The target is a DUF6924 domain-containing protein from Actinomycetes.

Target sequence: MLPTIERGEDDEFIALVVRVDYTDDAAWRTVVDRLDGDEDWTVDAQVVDDPAYAGSTVDEVLAAVSGDKMLRVLFVADAATMRDPYPLIAVSTLTREACLDEEQFAEEMRFGREFRLTPAAVAEVHGNLAIANMGFDEFAEAAAGDPERIHRGFAAD

Starting binder: MRKLVPGKAAVVIFNKGGERAVVNPDIEDLSLEDIDEEEVRELVEDALLKGKKAEEITELVREELDLSELEGEDAVIEVKLYKIRRYVDV

All structures and outcomes described here were computed from predicted models of the interface, not measured.

The first design carried Y87G, at a tyrosine in the binder's third strand that only grazed the target's E138. It was predicted to bind worse than the starting binder, which remained the incumbent. No reliable pose emerged. So light a contact hardly explains the loss, though glycine may also have loosened the strand.

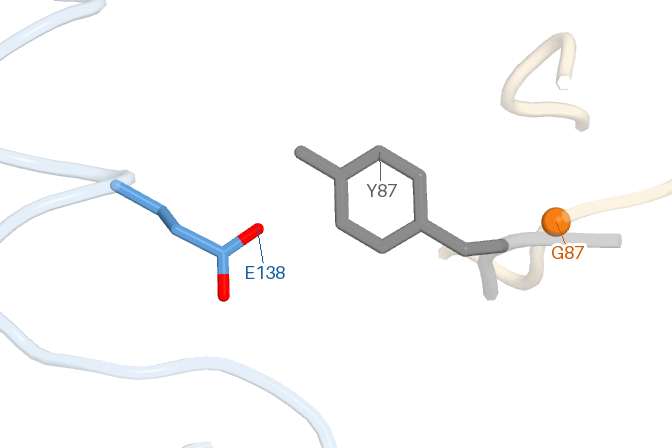
Y87G beside the target's E138, with the old side chain in gray, the new one in orange and target residues in blue. Dashes in these pictures mark polar contacts in a single prediction; only those that persist from model to model count as bonds in the text.

L81F changed a leucine in the same strand that lay against the target's W41 and made backbone hydrogen bonds with T42. The mutation was predicted to be harmless but no improvement, and was not kept. Phenylalanine made the same contacts, apparently serving as well as leucine against the tryptophan.

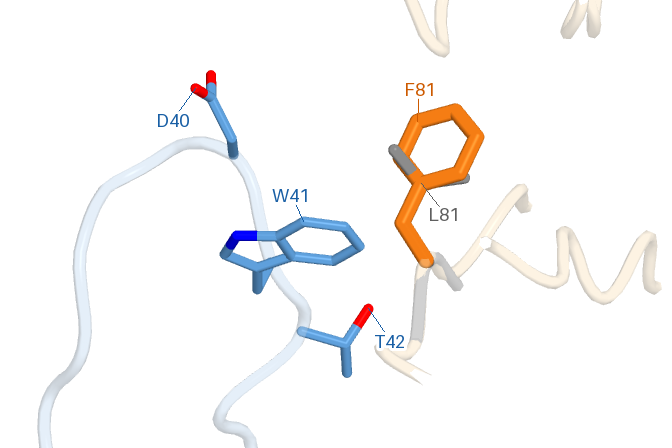
L81F with the target's D40, W41 and T42.

Next came G17N+N24P+P25L+Y82F. In the binder's loops, G17 and P25 had no steady partner and N24 touched the target's I131, while Y82, in the third strand, rested on the target's F13, T42 and G127. The modelled interaction got much weaker, and the binder could not be placed with confidence. Reshaped loops or the loss of the tyrosine hydroxyl could have been responsible, but the effects could not be separated.

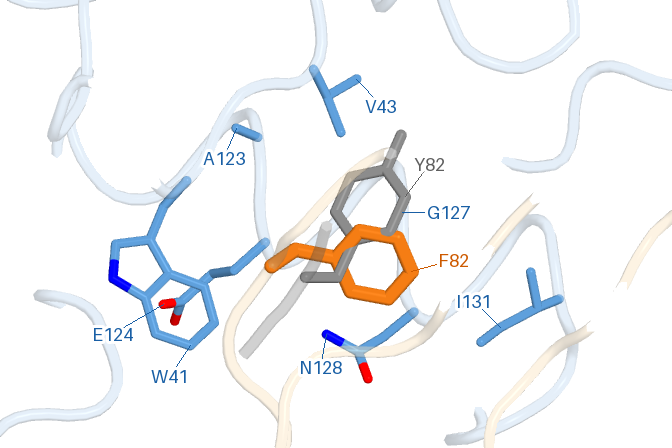
Y82F amid target residues including E124, G127, N128 and I131.

A10P+N24S+L65I+I84F altered two binder residues with no consistent target contact, A10 and L65, along with N24, on the target's I131, and I84, on its N128 and N133. This design was predicted to bind far worse, and its pose was uncertain. Proline could have disrupted the first strand, or phenylalanine crowded the asparagines, though neither was tested alone.

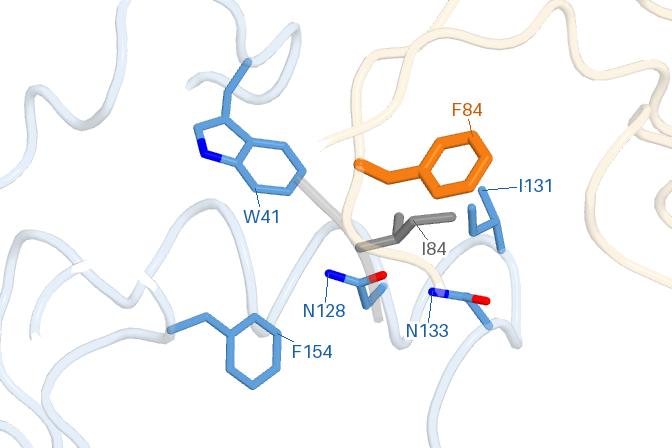
I84F near the target's N128, I131 and N133.

In N24D+E73I+K80P+K83L, the binder's N24 and its non-contacting E73 changed together with two third-strand lysines. K80 had lain across the target's F13 and T42 and formed a salt bridge with D44; K83 had touched W41 and F154, with a backbone hydrogen bond to N128. The combination was expected to hurt badly and gave no trustworthy pose. Removing two positive charges near an acidic surface was one plausible cause, and a proline within the strand another.

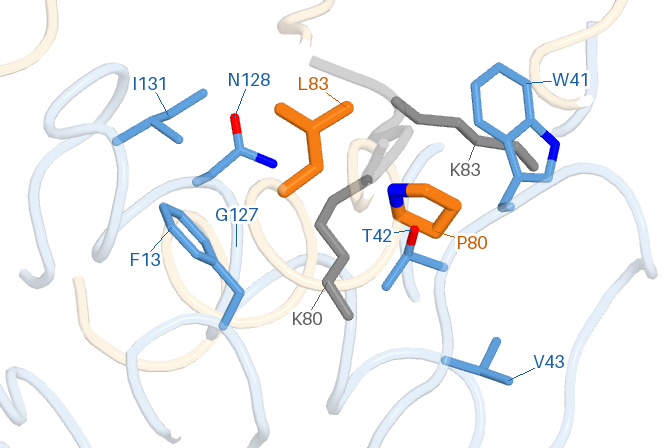
K83L and K80P laid onto the earlier design's pose, with target residues including F13, W41, T42 and N128.

Y87R returned to the binder tyrosine that brushed the target's E138. It was predicted to bind better and became the incumbent. The arginine formed a salt bridge with E138. A long, positive side chain probably suited this carboxylate, which tyrosine had barely engaged and glycine could not reach.

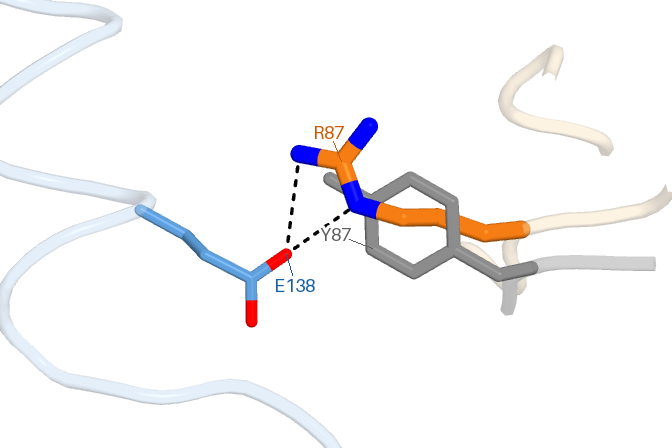
Y87R beside the target's E138.

On that background, N15R replaced a first-strand asparagine in marginal contact with the target's D10. Predicted binding was essentially unchanged, so the incumbent stayed. The arginine did form a salt bridge with D10, but an exposed ion pair may only just repay the cost of shedding water and ordering a flexible side chain.

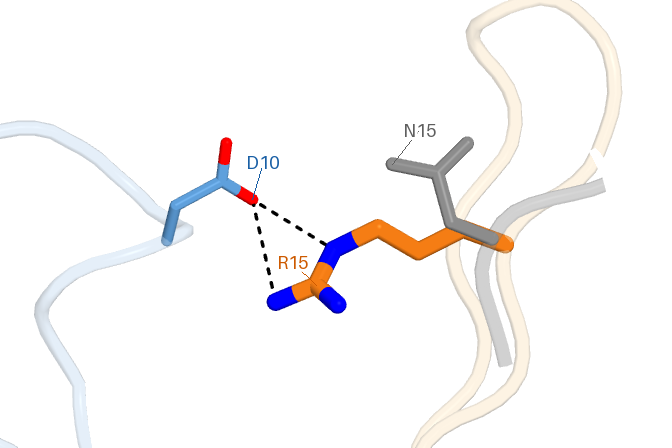
N15R beside the target's D10.

R20I took away a second-strand arginine that leaned on the target's E9, hydrogen-bonded to its backbone and formed salt bridges with D10 and E12. The modelled interaction weakened sharply, leaving no dependable pose. Isoleucine can supply neither charge nor side-chain hydrogen bonds, and this acidic cluster seemed to need them.

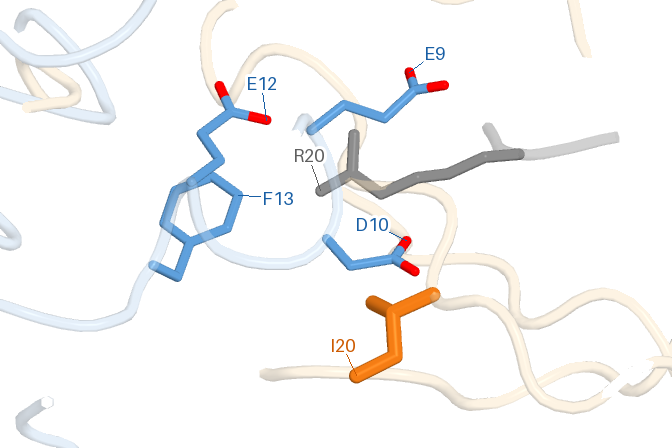
R20I laid onto the earlier design's pose, with the target's E9, D10, E12 and F13.

L81V revisited the binder leucine that sat on the target's W41 and paired its backbone with T42. This mutation was expected to hurt and was dropped. Valine retained both the packing and the hydrogen bonds, so the contacts alone did not explain the result. Being shorter than leucine or phenylalanine, it perhaps covered the indole ring less well.

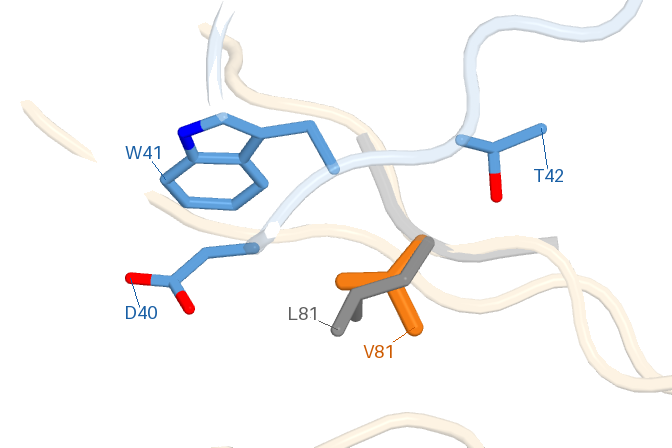
L81V with the target's D40, W41 and T42.

V11I+I27V+K83I+I84L changed four interface residues of the binder: V11 on the target's F13, I27 on A132, K83 on W41, F154 and N128, and I84 on N128 and N133. It was predicted to bind much worse, with no well-defined placement. Three of the swaps were conservative, but small changes of shape can add up in a close fit, and K83I also removed a charge. None could be singled out.

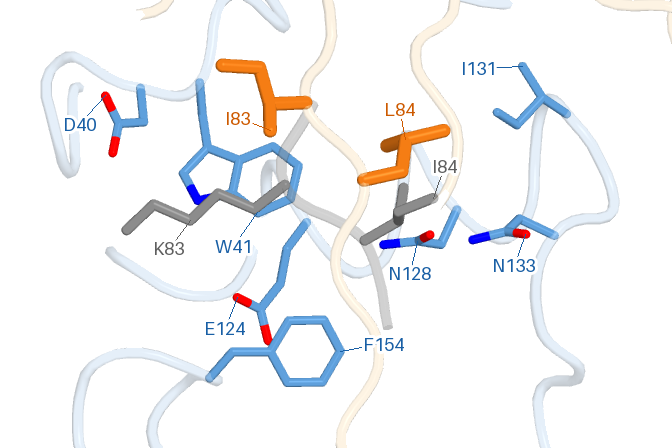
K83I and I84L among target residues including W41, N128, N133 and F154.

L81Y put another aromatic residue in place of the leucine next to the target's W41 and T42. It was predicted to be very harmful, and the model did not settle on a convincing pose. Since phenylalanine had been tolerated, the hydroxyl was the likely problem, whether through its extra length or its need for a hydrogen-bond partner.

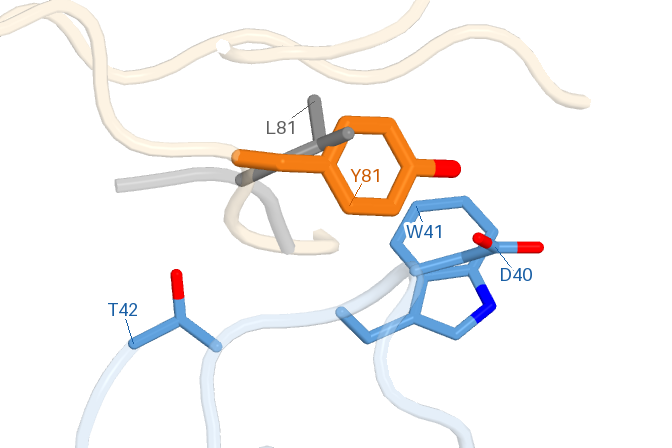
L81Y laid onto the earlier design's pose, with the target's D40, W41 and T42.

D26Y replaced an aspartate in a binder loop that scarcely reached the target's N133. The modelled interaction got stronger, and this design took over as incumbent, carrying Y87R with it. The tyrosine spread over the target's I131, A132 and N133 and hydrogen-bonded to N133. A ring with a polar tip seemed well matched to this partly nonpolar patch, and shedding a negative charge may have contributed.

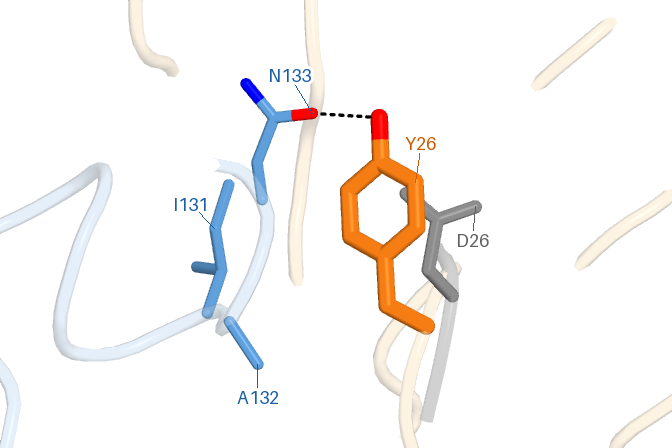
D26Y with the target's I131, A132 and N133.

N24V changed a nearby binder asparagine, which in the incumbent touched the target's I131 and hydrogen-bonded to its backbone. Predicted binding became far worse. Valine still touched I131, and the binder's I27 gained a contact there, but the hydrogen bond was gone and Y26 lost its packing on I131 and N133. The asparagine probably held the loop where the tyrosine could work. All three earlier combinations that changed N24 had also fared badly, consistent with its importance but not proof of it.

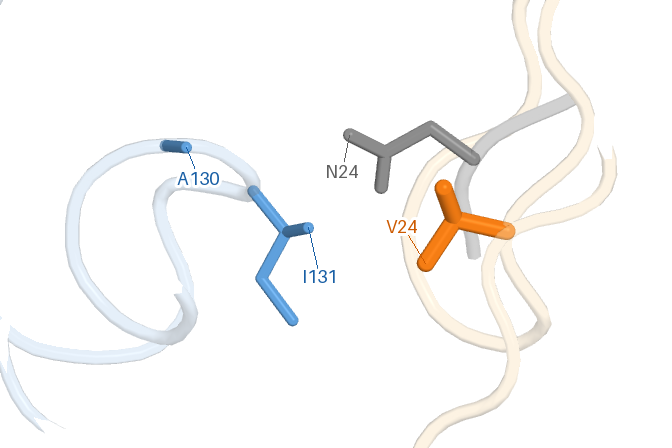
N24V beside the target's A130 and I131.

K80M altered the binder lysine that crossed the target's F13 and T42 and paired with D44. This was expected to hurt a great deal, and the resulting pose was unreliable. Methionine offers a similarly long, flexible chain without the charge, which pointed to the salt bridge as the important loss.

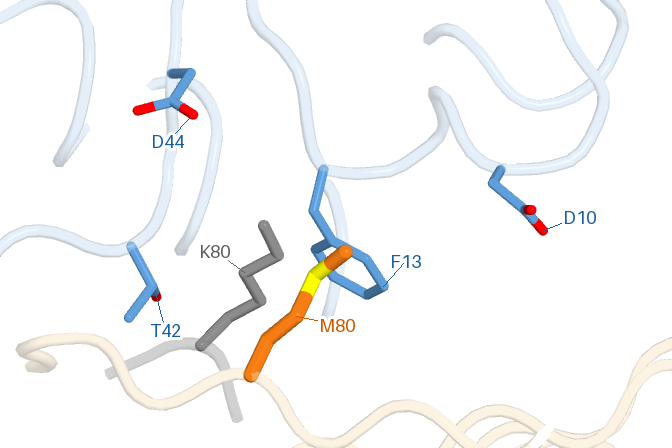
K80M with the target's D10, F13, T42 and D44.

N15R+L30P+K83P+R86E combined changes at the binder's N15, just touching the target's D10; at L30 and R86, neither with a steady partner; and at K83, against W41 and F154 and backbone-bonded to N128. The design was predicted to bind better and replaced the incumbent. R15 again formed a salt bridge with D10, while P30 and E86 made no steady target contacts. P83 kept the lysine's contacts and added one with the target's E124, so a positive charge was evidently not essential there. Its ring may have fitted the aromatic residues well or steadied the backbone. N15R alone had made no difference earlier, but no single mutation could be credited here.

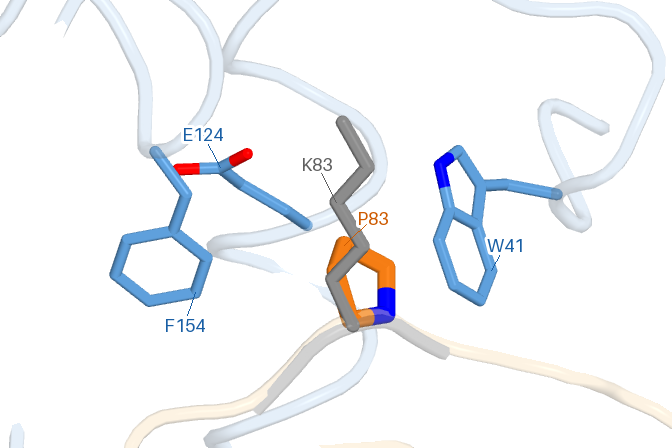
K83P with the target's W41, E124 and F154.

That design was the best of the run, carrying N15R+D26Y+L30P+K83P+R86E+Y87R. It was predicted to bind far better than the starting binder, and its interface was modelled with confidence.

Final binder: MRKLVPGKAAVVIFRKGGERAVVNPYIEDPSLEDIDEEEVRELVEDALLKGKKAEEITELVREELDLSELEGEDAVIEVKLYPIRERVDV

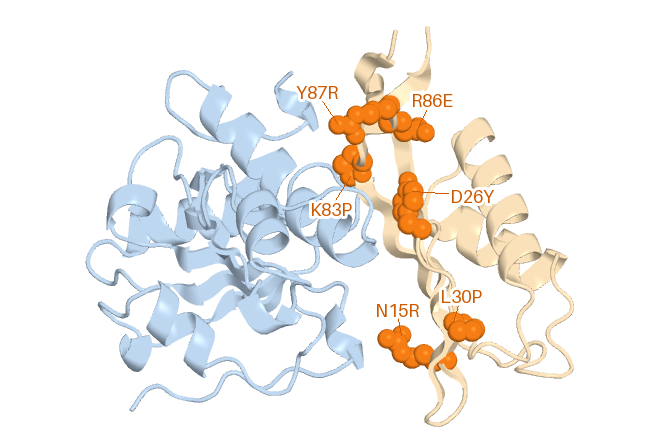
The whole final complex, with the target in pale blue, the binder in pale orange and side chains that differ from the start as orange spheres.

Taken together, the predictions favored a binder whose third strand paired with the target's T42, with nonpolar side chains covering W41 and F13. Leucine or phenylalanine suited binder position 81, and proline was accommodated at 83 against W41 and F154. The binder's V11, I13 and V22 covered F13, though none was tested alone.

Around these contacts, the models favored positive side chains facing the target's carboxylates: arginine at binder position 20 for E9, D10 and E12, lysine at 80 for D44, and arginine at 87 for E138. Arginine at 15 appeared optional. Along the target's I131 to N133, they preferred residues that could both pack and hydrogen-bond, namely asparagine at 24 and tyrosine at 26. They argued against nonpolar replacements at 20, 24 and 80, valine or tyrosine at 81, and glycine at 87.